# Designing a minibinder against a bS18 acetyltransferase

The target is the [ribosomal protein bS18]-alanine N-acetyltransferase of an Oscillospiraceae bacterium.

Target sequence: MSRIDEIYYAEKCCFGEPWSLAMLESEIENPLSFIETVRRDEKTVGYALGRVVADEAELLKICVLCDYRRQGIAEKMLLELLAKMREKGAAACYLEVRSRNLPAISLYKRFGFAEVGLRKNYYHDDDAVLMKKEL

The site spans a helix, several strands and their loops, mixing hydrophobic patches with acidic and basic side chains. The binder has 91 residues.

Starting design: GVKYDVEILELTDEELIKLKKEKGMLLYRPRPEERADEDGNLISHAEALELIEEKVKNLDPEQVKLPEIYVVPTEDFKNYYALIPTPIEEQ

Predicted complex (target, then binder):
């Protein structure tokens, strides 16, 4: 099974409105983007995507298959992605997260992200919280 | 309604960093979901730029508390289009 097919499987399992295969392929081929993956049992069980543009980074996506959660996998990927963002010269990292996604917001706060904005009704059924971490 | 006119500037990395220092935060666009139509098929780079331009024209300043500059890479990823909003006041 190709690497992209495993990432797409994880995307479909993790999200109610998953990115299409074409969207994923396009982003992975984006020269400004970075992907981190974790493998267990010869399959991809989590992935995270980020971008660096000039001196700013963005965390685009992070997911871990349900059966593999609470094992530090998201934390490991986030640490690795942030390190790569620093290596590429980013001074800050931004992300947008559903306001109701309290577990994700809690994770990001533990990693030094702080809320810096709110986009009302950004998602169909929720607001987006904009968060920032200095790197 | 439309609340902003948008000026599009093509900038290098160095010019983009200078713009950020003067104007505030950069937001790289499109996001992957903005690269596709309702059926999940990729749209053209030009169509994606038009979609982002339309979003900037319709920004709600009461819902955004920080200055934002939307940035769309050129198709070859060597430069960036910075989308600079100018408020349209009641005339």
């Amino acid at each position: 099974m190709s690497r992209i097919d495993e990432i797409y499987y994880a995307e479909k399992c993790c999200f109610g409105e998953p990115w299409s295969l074409a969207m994923l392929e396009s982003e992975i081929e984006n020269p400004l983007s970075f992907i981190e993956t974790v493998r267990r049992d010869e399959k991809t069980v989590g992935y995270a995507l980020g971008r660096v543009v000039a001196d700013e980074a963005e965390l685009l996506k992070i997911c871990v298959l349900c059966d593999y959660r609470r094992q530090g996998i998201a934390e490991k990927m986030l640490l690795e992605l942030l390190a790569k963002m620093r290596e590429k010269g980013a001074a800050a990292c931004y992300l947008e997260v559903r306001s109701r996604n309290l577990p994700a917001i809690s994770l990001y706060k533990r990693f030094g992200f702080a809320e810096v904005g709110l986009r009302k009704n950004y998602y169909h059924d929720d607001d987006a919280v904009l968060m920032k971490k200095e790197l | 309604g439309v609340k902003y006119d948008v000026e599009i500037l093509e900038l290098t990395d160095e010019e983009l960093i200078k713009l950020k220092k003067e104007k505030g935060m950069l937001l790289y666009r499109p996001r992957p979901e903005e690269r596709a139509d309702e059926d999940g098929n990729l749209i053209s780079h030009a169509e994606a730029l038009e979609l982002i331009e339309e979003k900037v024209k319709n920004l709600d300043p009461e819902q955004v508390k920080l200055p934002e500059i939307y940035v769309v890479p050129t198709e070859d990823f060597k430069n960036y289009y910075a989308l600079i909003p100018t408020p349209i006041e009641e005339q």

Every structure and outcome here is a prediction, not a measurement. Each round alters the best design so far, called the reference, whose modelled contacts can vary between comparisons.

## Round 1: Phe16, Phe28, Lys31 and Gln33

Q: The binder takes phenylalanine in place of Leu16 and Tyr28, lysine in place of Arg31 and glutamine in place of Glu33. On the target, Leu16 grazes Ala54, Tyr28 hydrogen-bonds to Asn30, Arg31 pairs with Glu58, and Glu33 bonds to Trp19. What follows?

A: The variant is predicted to bind worse. Lys31 forms salt bridges, but hydrogen bonds to the target's Asn30, Trp19 and Leu60 backbone disappear, perhaps outweighing Phe16's added packing.

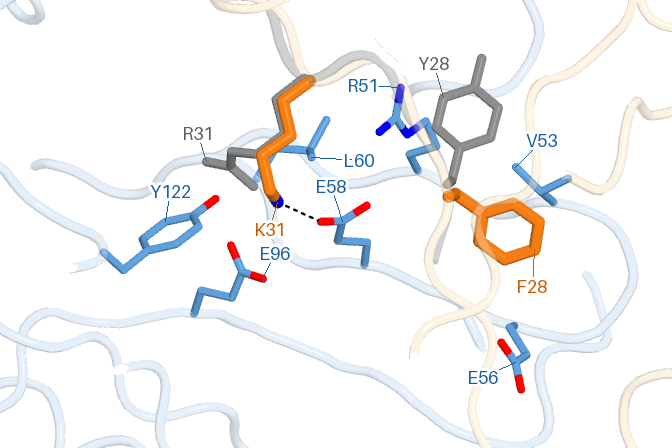
Phe28 and Lys31 near the target's Val53, Glu58 and Glu96, with old side chains gray, new ones orange and target residues blue. Dashes in these pictures mark polar contacts in a single prediction; a bond that most other predictions lack is treated as absent in the text.

## Round 2: Ile26 and Tyr63

Q: Binder strand residue Leu26 contacts the target's Glu56, and loop residue Gln63 its Lys120. What comes of isoleucine in place of Leu26 and tyrosine in place of Gln63?

A: This pair is predicted to bind better and becomes the reference. Both new residues only brush those partners, so the contacts leave the gain unexplained.

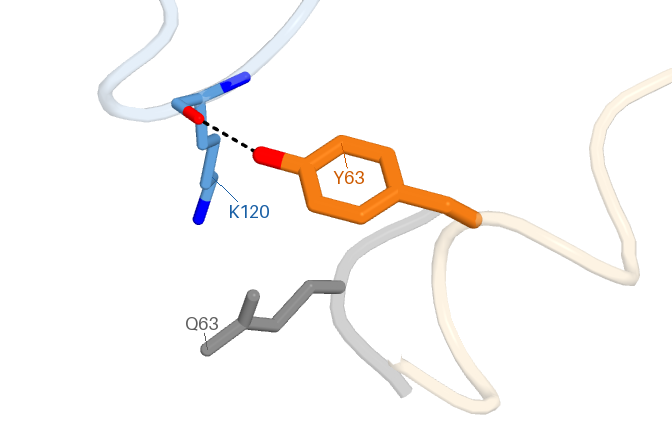
Tyrosine in place of Gln63, beside the target's Lys120.

## Round 3: Glu13, Glu26, Ile42 and Leu68

Q: Binder Asp13 and Ile26 graze the target's Ala54 and Glu56, Leu42 lies against its helix, and Glu68 pairs with its Arg119. What about glutamate in place of Asp13 and Ile26, isoleucine in place of Leu42 and leucine in place of Glu68?

A: Predicted binding is worse, although Glu26 reaches the target's Tyr94 and Lys132. Uncharged Leu68 cannot keep the salt bridge, one possible cause.

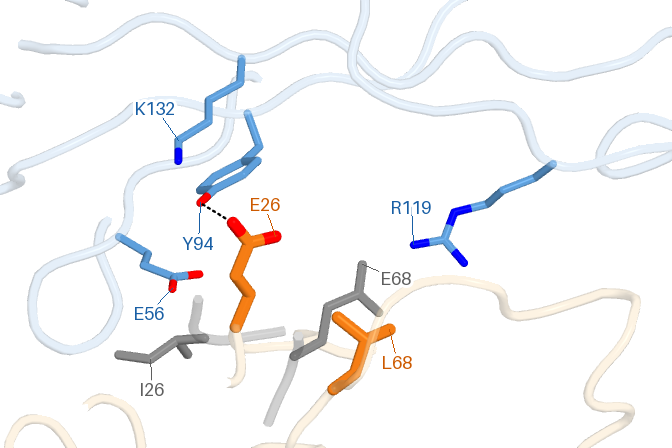
Glu26 and Leu68 with the target's Tyr94, Arg119 and Lys132.

## Round 4: Met27 and Gln28

Q: Binder strand residues Leu27 and Tyr28 lack steady target contacts here. How do methionine in place of Leu27 and glutamine in place of Tyr28 fare?

A: They are predicted to bind about the same, and the reference stays. Met27 meets the target's Glu96 and Leu130, and Gln28 bonds to its Glu56 and Glu58, without evident benefit.

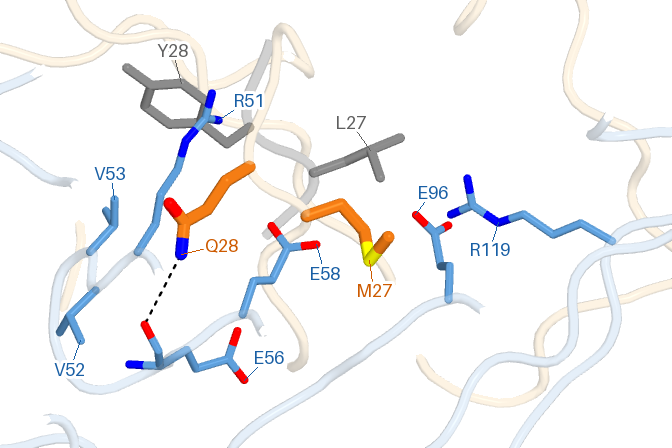
Met27 and Gln28 near the target's Arg51, Glu56, Glu58 and Glu96.

## Round 5: Tyr31

Q: Binder loop residue Arg31 here pairs with the target's Glu96 and hydrogen-bonds to its Tyr122. What does tyrosine in place of Arg31 do?

A: This single substitution is predicted to bind worse. Tyr31 bonds to the target's Glu58 and rests on Leu60, but a neutral ring probably suits these acids less than arginine does.

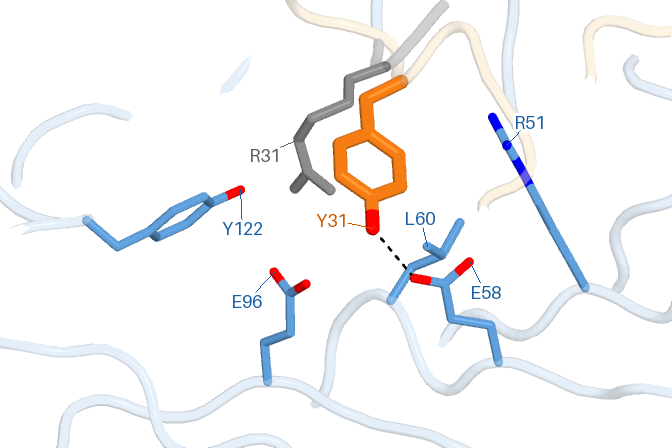
Tyrosine in place of Arg31, near the target's Glu58, Leu60 and Glu96.

## Round 6: Tyr77

Q: Binder loop residue Phe77 covers the target's Asn30, Pro31 and Leu32. What happens with tyrosine in place of Phe77?

A: The design is predicted to bind better and becomes the reference. The contacts are unchanged. The hydroxyl may suit a partly exposed edge, though no new hydrogen bond appears.

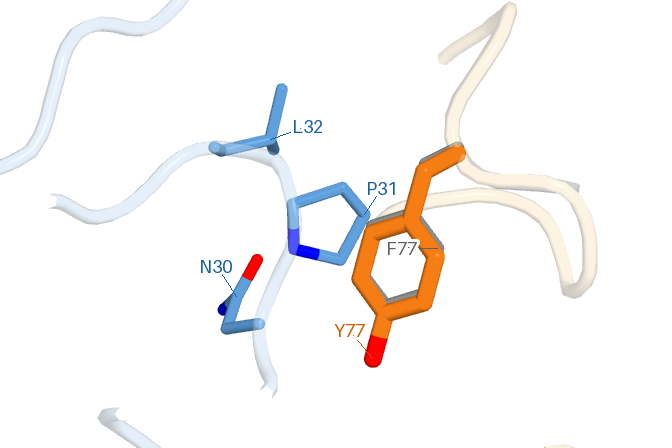
Tyrosine in place of Phe77, with the target's Asn30, Pro31 and Leu32.

## Round 7: Met16, Leu28, Met36 and Gln68

Q: The binder receives methionine in place of Leu16 and Ala36, leucine in place of Tyr28 and glutamine in place of Glu68. On the target, these touch Ala54, Met23, Asn30 and Arg119, respectively. What results?

A: Binding is predicted to be worse. Met36 adds helix packing, but the hydrogen bond to the target's Asn30 and salt bridges to its Arg119 and Glu56 vanish. These polar losses may contribute.

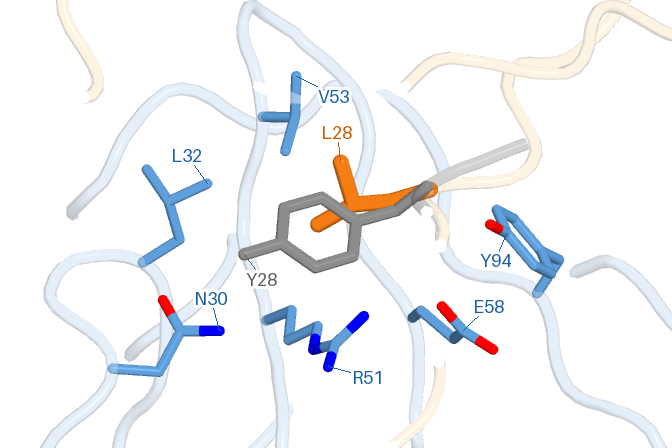
Leucine in place of Tyr28, near the target's Asn30, Leu32, Arg51 and Val53.

## Round 8: Met30 and Ser65

Q: Binder loop residues Pro30 and Lys65 have no stable target partner here. What about methionine in place of Pro30 and serine in place of Lys65?

A: The pair is predicted to bind better and is carried forward. The pose shifts: Met30's backbone bonds to the target's Arg51, Ser65 to its Leu118 backbone, and binder Leu27's backbone to its Glu56. These bonds plausibly help, though neither substitution is tested alone.

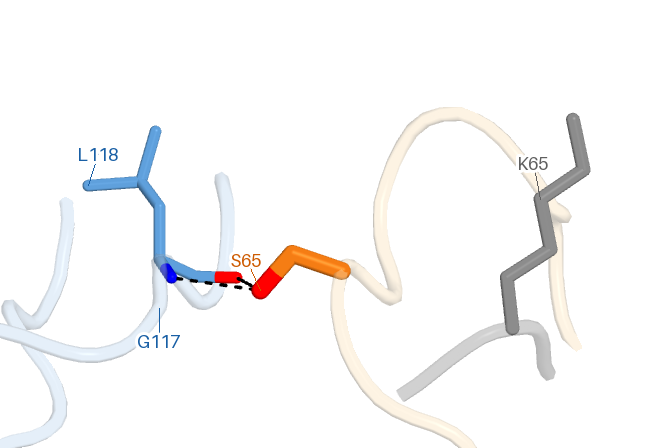
Serine in place of Lys65, beside the target's Gly117 and Leu118.

## Round 9: Leu13 and Trp28

Q: Binder helix residue Asp13 skims the target's Ala54, and Tyr28 now leans on its Arg119. How do leucine in place of Asp13 and tryptophan in place of Tyr28 fare?

A: They are predicted to bind worse. Leu13 packs against the target's Ala54, but binder Leu16 loses that contact, and Trp28 scarcely reaches the target's Arg119. The larger ring may fit poorly.

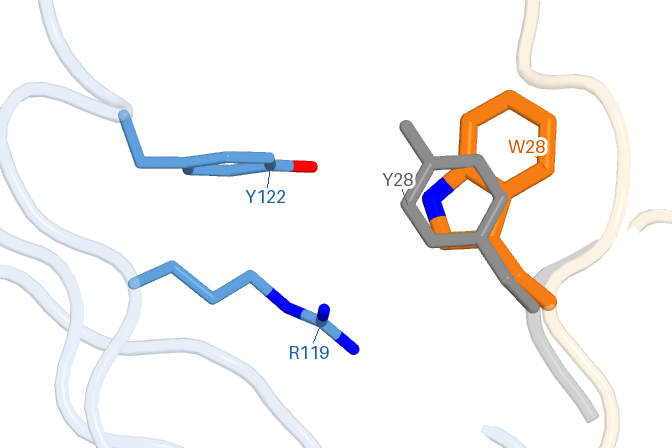
Tryptophan in place of Tyr28, near the target's Arg119 and Tyr122.

## Round 10: Leu20 and Leu80

Q: Binder helix residue Lys20 pairs with the target's Asp55 and Glu56, while strand residue Tyr80 touches its Val53. What follows from leucine in place of both?

A: The variant is predicted to bind far worse. Leu80 keeps its contact, whereas Leu20 forfeits both salt bridges, making the lost charge the likelier cause.

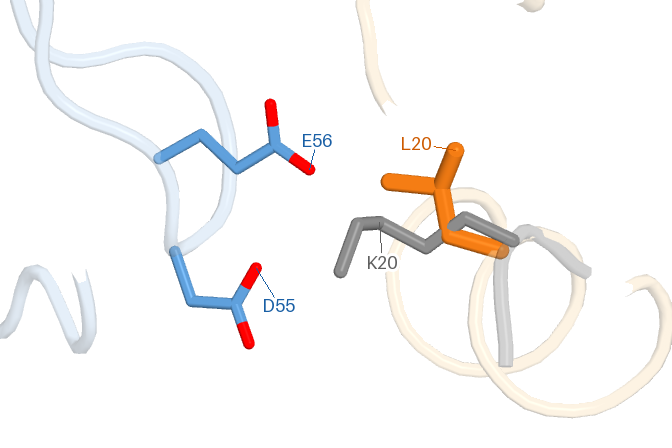
Leucine in place of Lys20, beside the target's Asp55 and Glu56.

## Round 11: Lys42

Q: Binder loop residue Leu42 sits against Ala22, Met23 and Ser26 of the target's helix. What does lysine in place of Leu42 change?

A: It is predicted to bind worse. Lys42 only brushes the target's Ser26, suggesting that a charged, flexible chain suits this largely nonpolar patch poorly.

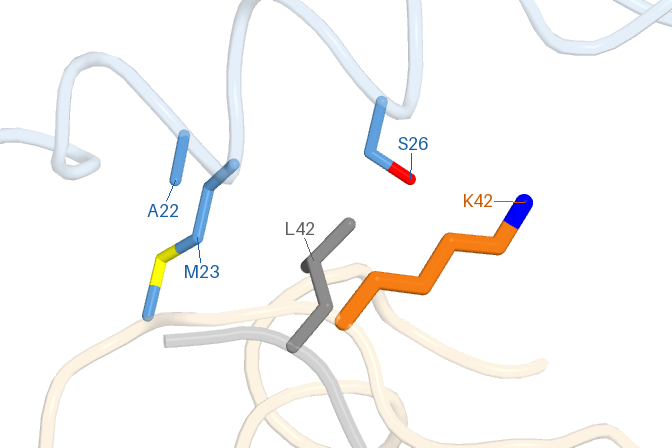
Lysine in place of Leu42, near the target's Ala22, Met23 and Ser26.

## Round 12: Trp27 and Lys77

Q: Binder Leu27 packs against and bonds to the target's Glu56, and Tyr77 covers its Asn30 to Leu32. What about tryptophan in place of Leu27 and lysine in place of Tyr77?

A: Predicted binding is far worse. Trp27 loses the backbone hydrogen bond, and Lys77 no longer reaches the target's Asn30. Either added bulk or the missing ring could be responsible.

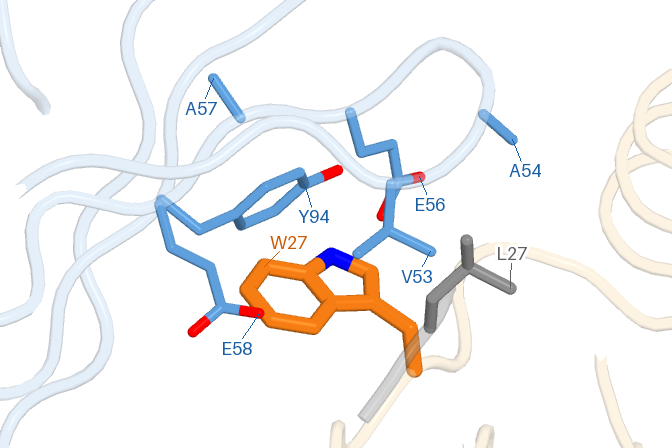
Tryptophan in place of Leu27, near the target's Val53, Glu56 and Tyr94.

## Round 13: Arg21 and Phe30

Q: Binder helix residue Lys21 grazes the target's Asp55, and Met30's backbone bonds to its Arg51. What comes of arginine in place of Lys21 and phenylalanine in place of Met30?

A: This design is predicted to bind far worse. Phe30 keeps the bond, Arg21 has no steady partner, and binder Glu62 loses its salt bridge to the target's Lys120. These changes hardly explain so large a drop.

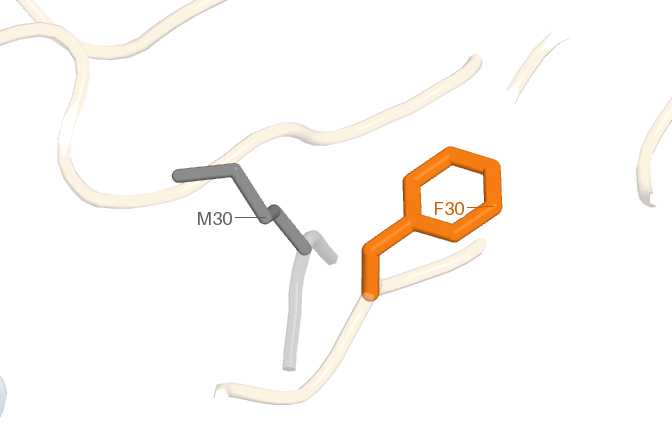
Phenylalanine in place of Met30, with no target residue near enough to draw.

## Round 14: Gln63 and Arg68

Q: Binder Tyr63 shares a backbone hydrogen bond with the target's Lys120, and strand residue Glu68 pairs with its Arg119. What happens with glutamine in place of Tyr63 and arginine in place of Glu68?

A: The variant is predicted to bind far worse, and the model cannot place it reliably. Repulsion between Arg68 and the target's Arg119 is a plausible cause.

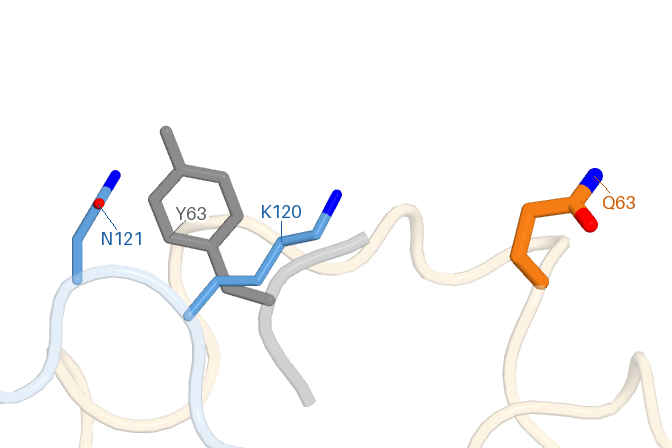
Glutamine in place of Tyr63, overlaid on the reference pose by the target's Lys120 and Asn121.

## Round 15: Gly26 and Gln63

Q: Binder Ile26 rests on the target's Tyr94, and Tyr63 on its Lys120. How do glycine in place of Ile26 and glutamine in place of Tyr63 fare?

A: They are predicted to bind about equally well, so the reference stands. Gly26 loses its contact, while Gln63 keeps both packing and backbone bonding. This tolerance points to Arg68 as the problem in round 14.

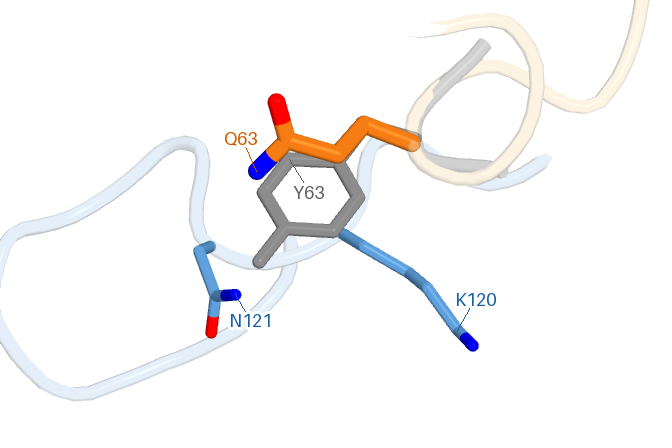
Glutamine in place of Tyr63, beside the target's Lys120 and Asn121.

## Round 16: Thr26 and Ala29

Q: Beyond Ile26's contact with the target's Tyr94, binder strand residue Arg29 covers its Val53 and pairs with its Glu56 and Glu58. What about threonine in place of Ile26 and alanine in place of Arg29?

A: Binding is predicted to be far worse. The pose moves, Thr26 has no steady contact, and Ala29 only skims the target's Arg51 and Glu58. Since glycine is tolerated at 26, lost contacts at 29 seem the likelier cause.

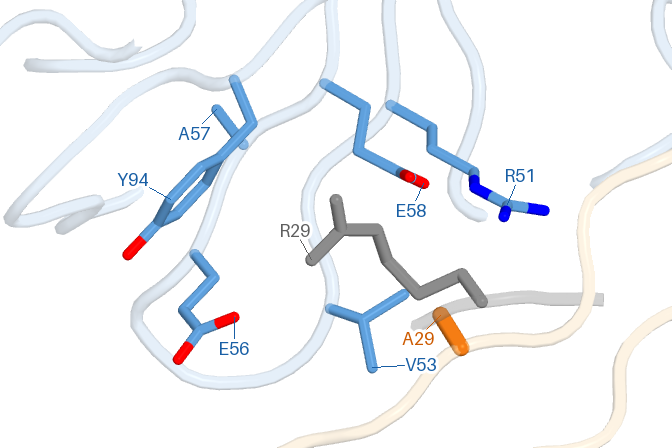
Alanine in place of Arg29, near the target's Arg51, Val53, Glu56 and Glu58.

## Round 17: Asn28, Pro29, Lys38 and Gln90

Q: Binder Tyr28 touches the target's Arg119, Arg29 pairs with its Glu56 and Glu58, and loop residues Glu38 and Glu90 lack steady contacts. What follows from asparagine in place of Tyr28, proline in place of Arg29, lysine in place of Glu38 and glutamine in place of Glu90?

A: The design is predicted to bind better and becomes the reference. Pro29 packs against the target's Arg51, Val53 and Glu58, with a backbone bond to Arg51, while the other three make little or no contact. Packing may therefore matter more than charge at 29, though no substitution is isolated.

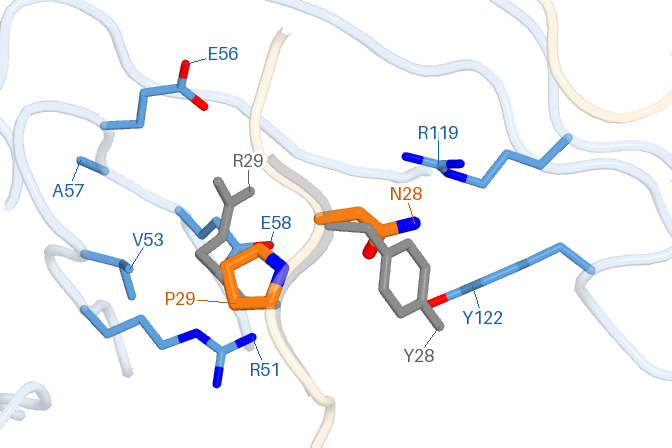
Asn28 and Pro29 near the target's Arg51, Val53, Glu58 and Arg119.

## What the predictions favor

The round 17 design is the best overall, predicted to bind far better than the start, with a confidently modelled interface. It carries Ile26, Asn28, Pro29, Met30, Lys38, Tyr63, Ser65, Tyr77 and Gln90.

Final design: GVKYDVEILELTDEELIKLKKEKGMILNPMRPEERADKDGNLISHAEALELIEEKVKNLDPEYVSLPEIYVVPTEDYKNYYALIPTPIEQQ

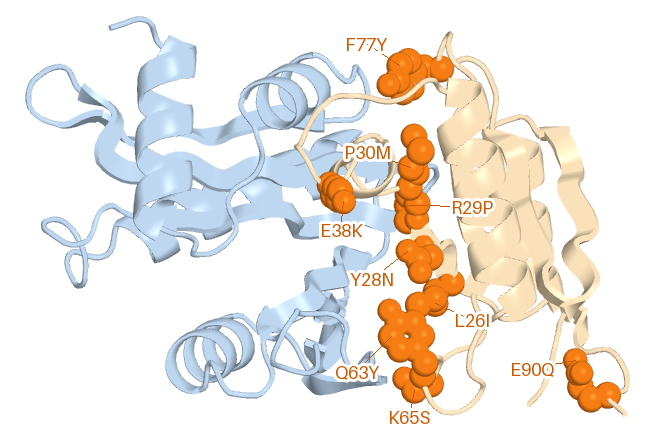
The final complex, with the target pale blue, the binder pale orange and side chains differing from the start as orange spheres.

The predictions favor complementary charges: binder Lys20 against the target's Asp55 and Glu56, Arg31 against its Glu58 and Glu96, and Glu68 against its Arg119. Every variant replacing one of these is predicted to bind worse, though only position 31 is tested alone.

They also favor leucine at binder position 42 on the target's helix, and tyrosine at 77 over its Asn30 to Leu32. Binder Leu27, Pro29 and Met30 supply backbone hydrogen bonds to the target's Glu56 and Arg51, and Ser65 bonds to its Leu118 backbone. Binder positions 26 and 63 appear more forgiving.

The changes to avoid are lysine at binder position 42, tyrosine at 31 and probably positive charge at 68. Evidence from combined substitutions also argues against alanine at 29, tryptophan at 27 or 28, and phenylalanine at 30.